# Editing a minibinder against the terminase small subunit

The target is the terminase small subunit from unclassified Leptolyngbyaceae.

Target sequence: MTANNMTANNDAMTAIESLEALLKAKIKLQDAQVEAQPMLQTVSLLFEPDPLNEDQKNILRNGLKNLRKLMEAHTAYGEAVTQAEPARSLVNQLFESQRKPTTNGKTDGKTTPVEEKATAK

Starting binder: SSAFEEFKKQLEKEIDVVEELINESDDDDDDDDDIEDIKKELKAPAKKLAKGWKTFIELLKNNN

This is the structural model for those sequences.
């Protein structure tokens, strides 16, 4: 790590934004998966022997729109994962740096067992 | 990955084909031959959509 303080602040802001974007993209992908679940029923309309009526055409259009949204959400999720790689690396470095020998003397809470009675309910 | 992105690109093409065929069936022309021709033209893209959808769901489940 050779980042200076300005670079470190920029990296922290970018990491927070990228993790938030990743979470939002994951939620969008999950929502799109739910909305696209009827797509098999939608495609089965194309194999029915009768001509499609207007309601069936609109159902099919909506299903295709939902499938398109799902593919877009997956693409956005993949980009969010890539953009979050520096944030994940930073977190991994923090876990690795937990072996730093500094601050150890601050774990001196009481050595005696603390009475943590869960009051019975 | 780029292979997954190419797969999604191909699937989007099939969506476009099906949407166009649906819009053609919206014409004021109610000829029975036109409707049957549209259903024939829908068969191949619909099959590709069903295959693509199944493949896409499997890829999402694996997440690898």
């Amino acid at each position: 790590m050779t980042a200076n303080n300005m670079t470190a602040n920029n990296d922290a802001m970018t990491a927070i934004e990228s993790l938030e974007a990743l979470l939002k993209a994951k939620i969008k992908l999950q929502d799109a998966q739910v909305e696209a679940q009827p797509m098999l029923q939608t495609v089965s309309l194309l194999f029915e022997p009768d001509p499609l009526n207007e309601d069936q055409k609109n159902i099919l259009r909506n299903g295709l729109k939902n499938l398109r949204k799902l593919m877009e959400a997956h693409t956005a999720y993949g980009e969010a994962v890539t953009q979050a790689e520096p944030a994940r690396s930073l977190v991994n470095q923090l876990f690795e740096s937990q072996r730093k020998p500094t601050t150890n003397g601050k774990t001196d809470g009481k050595t005696t067992p603390v009475e943590e009675k869960a009051t019975a309910k | 990955s780029s292979a997954f992105e190419e797969f999604k690109k191909q699937l989007e093409k099939e969506i476009d084909v099906v949407e166009e065929l649906i819009n053609e069936s919206d014409d004021d022309d109610d000829d029975d031959d036109d409707i049957e021709d549209i259903k024939k033209e829908l068969k191949a893209p619909a099959k590709k959509l069903a295959k693509g959808w199944k493949t896409f769901i499997e890829l999402l489940k694996n997440n690898n």

Every structure and every change in binding described here is predicted, not measured.

## Variant 1

Problem: Tell me what the binder edits Glu12 to Lys and Leu49 to Tyr do to affinity.

Solution: They lower predicted affinity, so the starting design remains the incumbent, the best so far. The pair reverses a charge in helix 1 and adds an aromatic ring to helix 2. Neither design can be placed reliably on the target, so contacts offer no explanation.

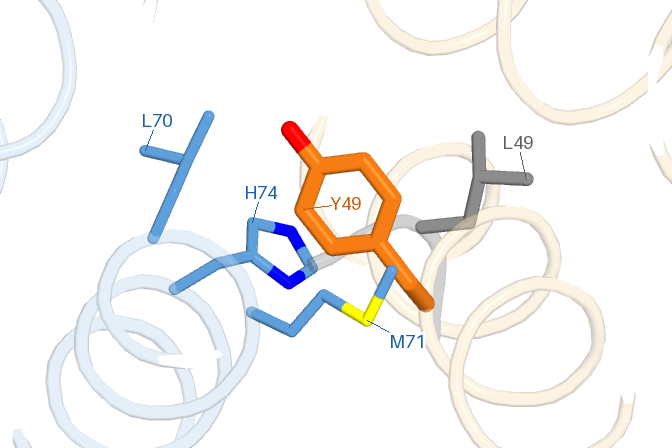
Leu49 to Tyr near target Leu70, Met71 and His74 (blue), with the old side chain (gray) overlaid on the pose of the new (orange). Dashes in these pictures mark polar contacts in a single prediction; a bond that most other predictions lack is treated as absent in the text.

## Variant 2

Problem: What does Lys8 to Gly do to the binder's affinity?

Solution: It lowers it, by prediction, and is dropped. Glycine removes a long, charged side chain and may loosen helix 1, though the binding geometry remains uncertain.

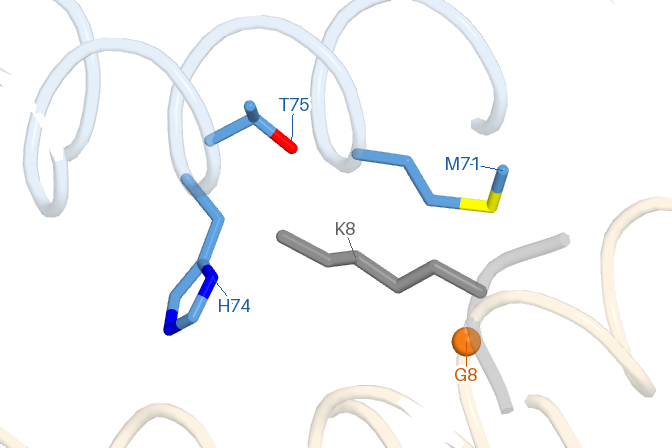
Lys8 to Gly beside target Met71, His74 and Thr75.

## Variant 3

Problem: Could you please tell me whether the Lys8 to Val variant loses or gains affinity against the incumbent?

Solution: It loses predicted affinity. Valine is short, cannot hydrogen-bond through its side chain and suits helices poorly. Without a dependable pose, any of these could be responsible.

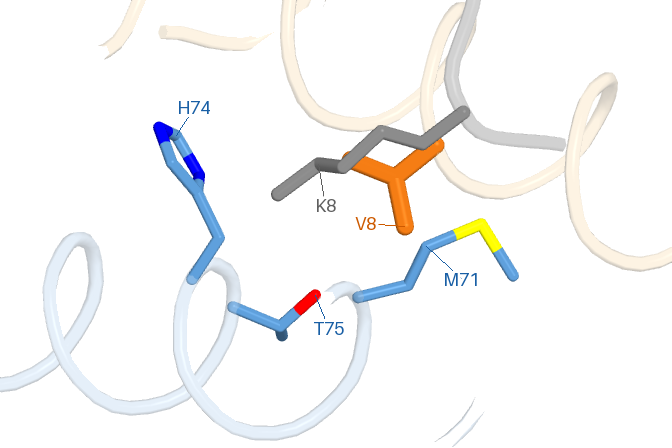
Lys8 to Val beside target Met71, His74 and Thr75.

## Variant 4

Problem: What is the effect of Leu11 to Asp with Asn23 to His on binding?

Solution: Negative, as modelled. Both edits lie in binder helix 1. Replacing an oily leucine with a charge may be costly, but the pose is unresolved and neither edit is tested alone.

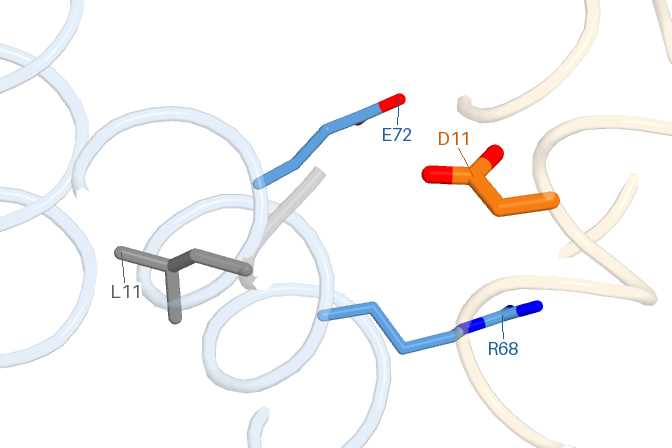
Leu11 to Asp near target Arg68 and Glu72, with the old binder overlaid on the new pose.

## Variant 5

Problem: After Lys8 to His, how well does this binder bind?

Solution: About as well as before, the prediction suggests, so lysine stays. Histidine's size and polarity may preserve something that glycine and valine cannot, although no trustworthy contacts confirm this.

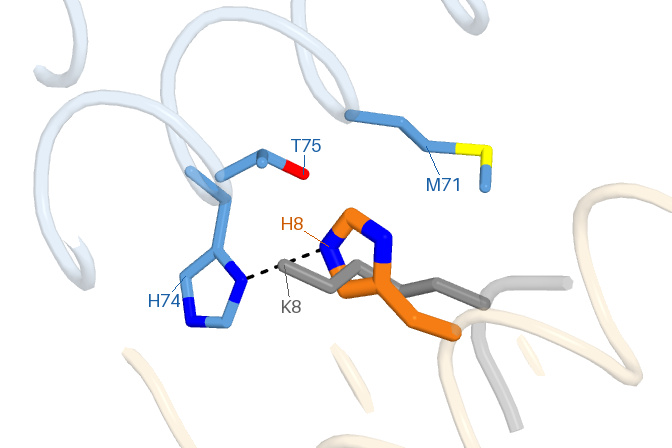
Lys8 to His beside target Met71, His74 and Thr75.

## Variant 6

Problem: How would you characterise the effect of Leu49 to Phe on binding?

Solution: Unfavourable: predicted binding suffers. This site in binder helix 2 may accommodate leucine better than a rigid ring, which would also fit the earlier tyrosine variant. The placement is still uncertain.

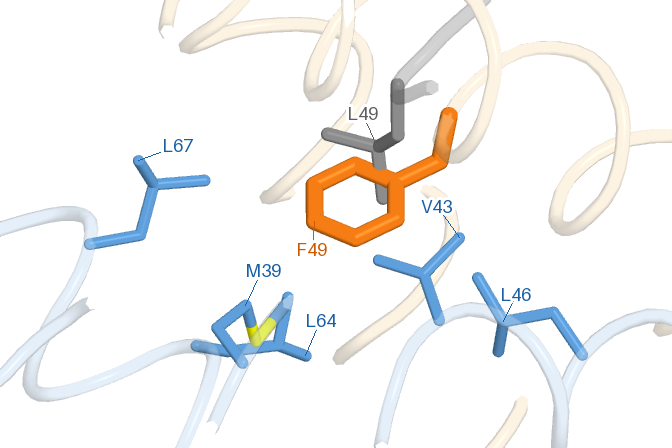
Leu49 to Phe among target Met39, Val43, Leu46, Leu64 and Leu67.

## Variant 7

Problem: Tell me what Lys43 to Tyr and Ala46 to Val do to affinity.

Solution: They leave computed affinity about unchanged, and neither is kept. Both make binder helix 2 more hydrophobic, yet no convincing binding arrangement emerges.

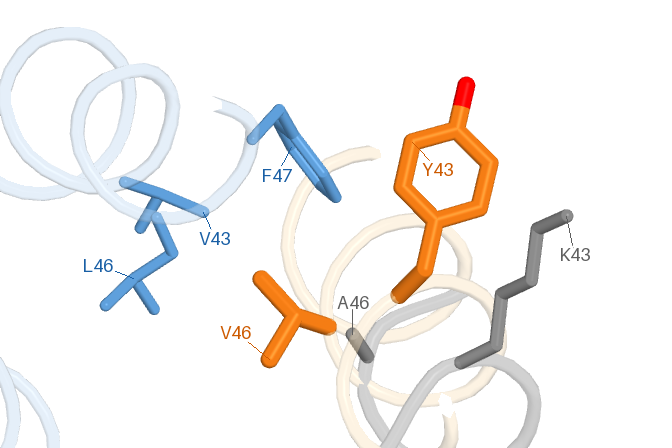
Lys43 to Tyr and Ala46 to Val near target Val43, Leu46 and Phe47.

## Variant 8

Problem: What does Val18 to Ile do to the binder's affinity?

Solution: It raises predicted affinity, and this variant becomes the incumbent. The binder now has a credible pose, with Ile18 in helix 1 resting against target Leu64. One extra carbon plausibly helps it reach that hydrophobic surface.

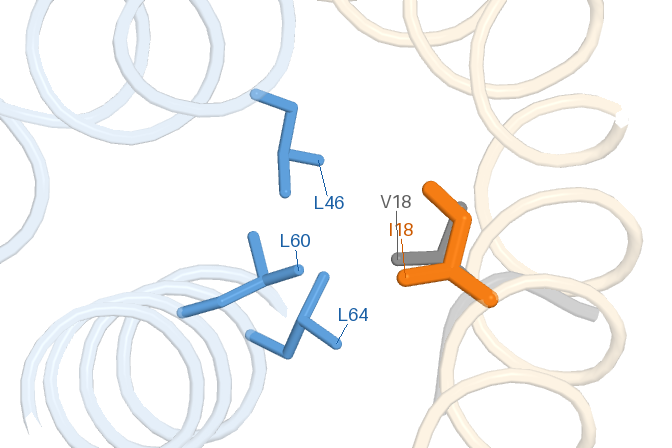
Val18 to Ile among target Leu46, Leu60 and Leu64.

## Variant 9

Problem: Would you kindly say whether the binder's Leu60 to Val variant loses or gains affinity?

Solution: It is predicted to lose affinity. Binder Leu60, late in helix 2, lies against target Gln33 and His74. With valine the pose becomes uncertain again, suggesting that leucine's reach matters.

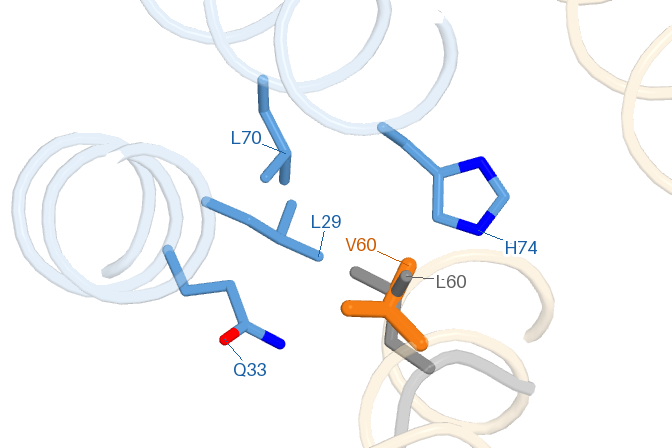
Leu60 to Val near target Leu29, Gln33, Leu70 and His74.

## Variant 10

Problem: What is the effect of Lys8 to Asn with Asn64 to Thr?

Solution: Negative for predicted binding. Binder Lys8 leans on target Met71 and hydrogen-bonds to His74 and Thr75, while the binder's terminal Asn64 only grazes target Gln33. The variant has no reliable placement. Asparagine may be too short to replace lysine, but the two edits cannot be separated.

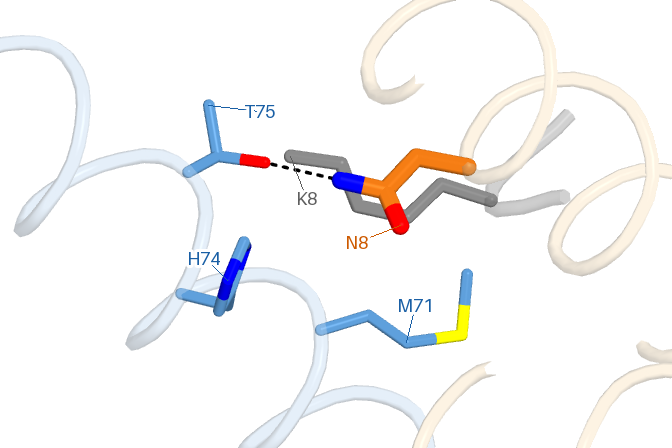
Lys8 to Asn beside target Met71, His74 and Thr75.

## Variant 11

Problem: After Phe4 to Ser, how well does this binder bind?

Solution: Better than before, by prediction, and Ser4 joins the incumbent. Early in helix 1, phenylalanine presses against target His74, whereas serine only brushes it. Reduced contact does not explain the gain, but the ring appears dispensable.

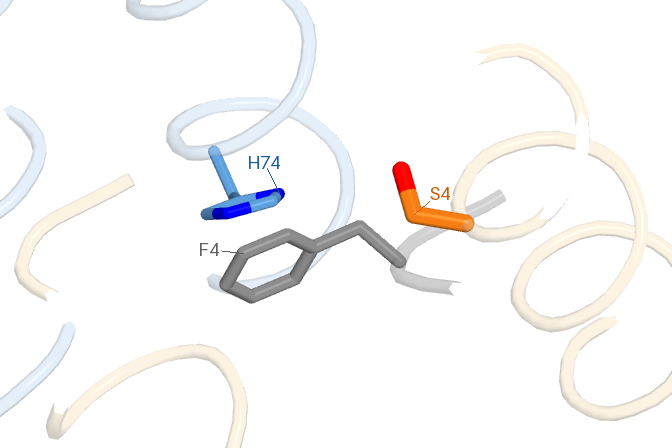
Phe4 to Ser beside target His74.

## Variant 12

Problem: How would you characterise the effect of Glu14 to Tyr?

Solution: Strongly unfavourable: predicted binding suffers greatly. Glu14, in binder helix 1, makes no lasting target contact, yet tyrosine there leaves the whole pose in doubt. The bulky ring may interfere with how the helix seats.

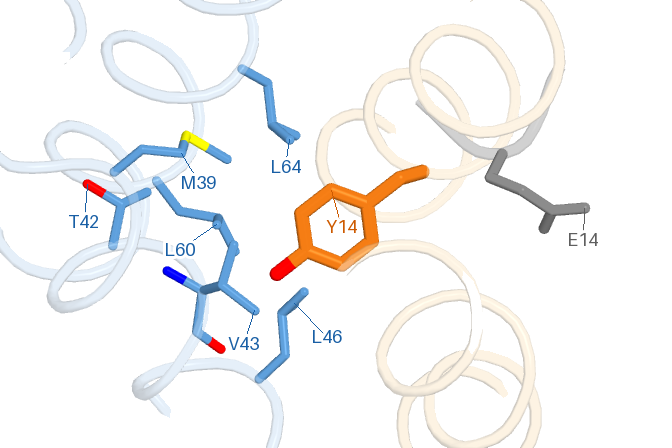
Glu14 to Tyr, overlaid on the earlier pose, near target Met39, Thr42, Val43 and Leu46.

## Variant 13

Problem: Tell me what Asp30 to Val and Ala50 to Lys do to affinity.

Solution: They raise predicted affinity, and both are carried forward. Binder loop position 30 has no persistent target contact with either residue. In helix 2, Ala50 skims target Val43, while the longer lysine also brushes Leu40 and Phe47. Added reach or reduced negative charge could help, but neither edit can claim the gain alone.

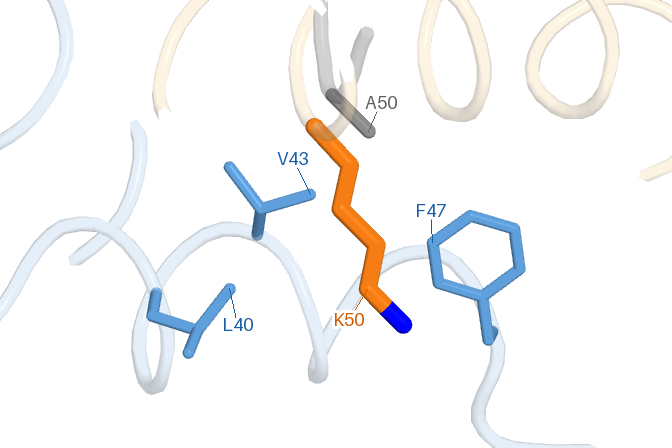
Ala50 to Lys near target Leu40, Val43 and Phe47.

## Variant 14

Problem: What do Ile22 to Leu and Lys43 to Leu do to the binder's affinity?

Solution: They raise it in the prediction, and both enter the incumbent. In helix 1, Leu22 keeps isoleucine's contacts with target Leu60 and Arg61 but loses Lys57. In helix 2, Leu43 settles against target Phe47, which lysine scarcely reaches, and binder Lys50 now rests on that ring too. Better covering of Phe47 is a plausible cause, though the edits are only tested together.

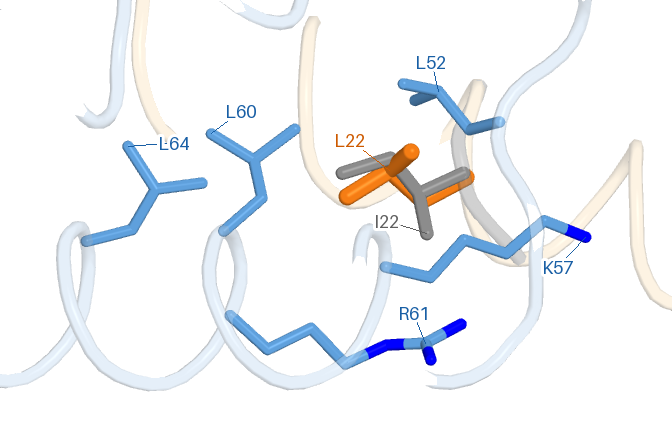
Ile22 to Leu near target Lys57, Leu60 and Arg61.

## Variant 15

Problem: After Glu12 to Lys and Leu60 to Val, how well does this binder bind?

Solution: It is expected to bind less well. Binder Glu12 lightly touches target Arg68 and Met71; lysine sits against Met71. Binder Val60 keeps target Gln33 and His74 but trades Leu70 for Leu29. Elsewhere, binder Leu49 gains target Met39, while binder Leu59 loses target His74. The result fits valine's earlier setback, though Lys12 may contribute.

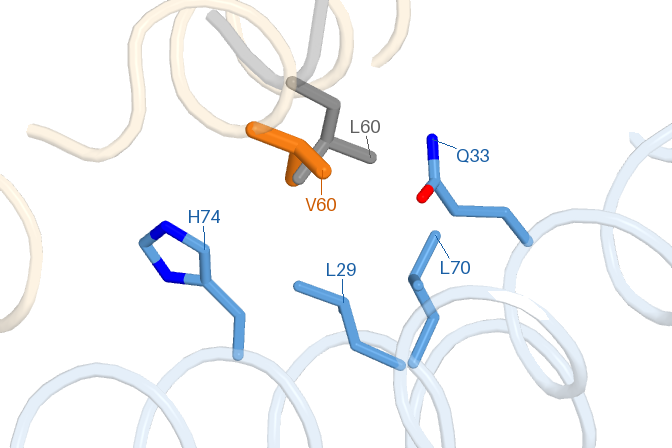
Leu60 to Val near target Leu29, Gln33, Leu70 and His74.

## Variant 16

Problem: How would you characterise the binder edits Asp32 to Asn and Leu60 to Val?

Solution: Unfavourable: modelled binding suffers. Position 32, in helix 2, holds no stable target contact before or after. Val60 again exchanges target Leu70 for Leu29, and binder Leu59 again leaves target His74. The repetition points to the shortened side chain at position 60.

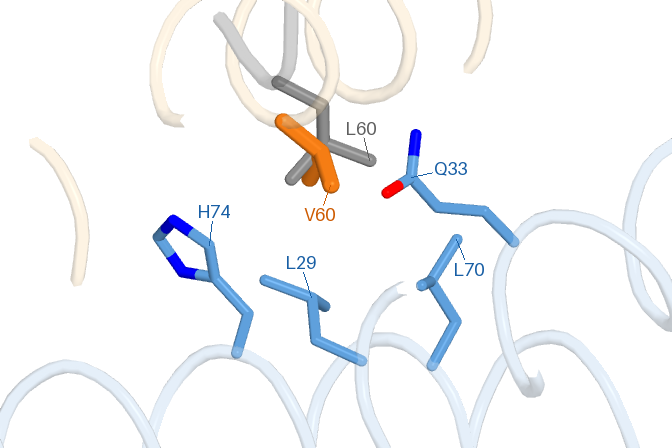
Leu60 to Val among target Leu29, Gln33, Leu70 and His74.

## Variant 17

Problem: After Glu12 to Lys and Glu14 to Tyr, how well does this binder bind?

Solution: Far less well, by prediction. Binder Lys12 again lies against target Met71. Unlike glutamate, Tyr14 engages target Leu40 and Leu67 and hydrogen-bonds to the Met39 backbone.

The binder also shifts. Its Ser4 gains a hydrogen bond to target His74, and its Leu11 and Ile18 meet target Leu70 and Leu60, respectively. However, binder Glu5 loses its hydrogen bond and packing with target Thr75, and binder Lys8 loses its bond to target His74. The new contacts apparently fail to repay the displacement.

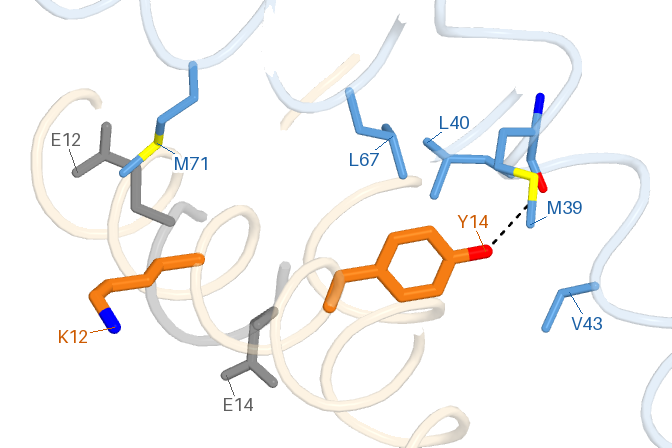
Glu14 to Tyr and Glu12 to Lys near target Met39, Leu40, Leu67 and Met71, with the old binder overlaid on the new pose.

## Variant 18

Problem: How would you characterise the binder edits Glu14 to Tyr and Leu60 to Val?

Solution: Strongly unfavourable: predicted binding falls sharply, and the incumbent stands. Tyr14 nestles against target Leu40, Val43 and Leu67, while position 60 moves from target Gln33, Leu70 and His74 to Lys26, Leu29 and Gln30.

In the shifted pose, binder Ser4, Leu11 and Leu21 gain contacts with target His74, Leu70 and Leu52, respectively, but binder Glu5 and Lys8 suffer the same losses as in variant 17. Tyr14, common to both, probably drives the shift.

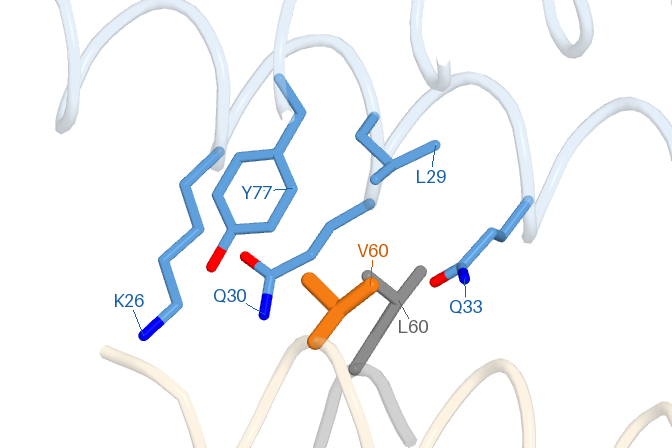
Leu60 to Val near target Lys26, Leu29, Gln30 and Gln33, with the old binder overlaid on the new pose.

## What the predictions favour

The best design overall is variant 14, predicted to bind far better than the start, with a confidently modelled interface. It carries Phe4 to Ser, Val18 to Ile, Ile22 to Leu, Asp30 to Val, Lys43 to Leu and Ala50 to Lys.

Final binder: SSASEEFKKQLEKEIDVIEELLNESDDDDVDDDDIEDIKKELLAPAKKLKKGWKTFIELLKNNN

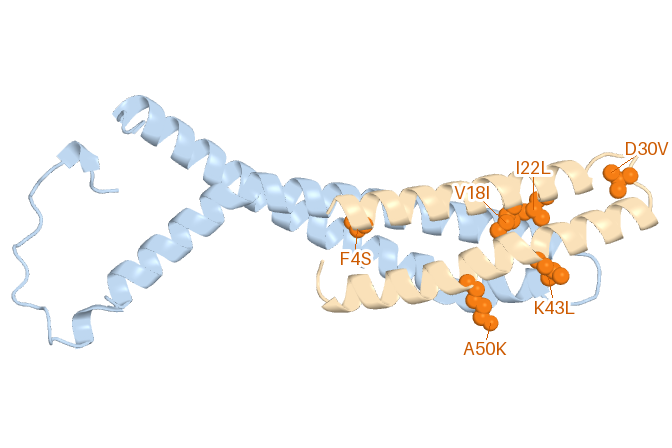
The final complex, with the target pale blue, the binder pale orange and the changed side chains as orange spheres.

The predictions favour two helices presenting a hydrophobic face. On helix 1, aliphatic Leu11, Ile15, Ile18 and Leu22 cover the target stretch from Leu60 to Met71. On helix 2, Leu43, Ala46 and the long stems of Lys47 and Lys50 surround target Phe47. Binder Leu49 and the aromatic Trp53 and Phe56 share target Leu67, while binder Leu59 and Leu60 meet target His74.

Polar side chains secure both ends. Binder Glu5 and Lys8 hydrogen-bond to target Thr75, with Lys8 also reaching His74. The binder's acidic Asp16 and Glu19 pair with target Arg68, and its Asp26 with target Lys57 and Arg61. Binder Lys39 hydrogen-bonds to the target backbone at Leu45, Glu48 and Asp50.

On the binder, the predictions favour a sizeable polar residue at 8, serine over phenylalanine at 4, and isoleucine over valine at 18. They discourage an aromatic ring at 49, shortening Leu60 to valine and, above all, tyrosine at 14, where added contacts come with a displaced interface.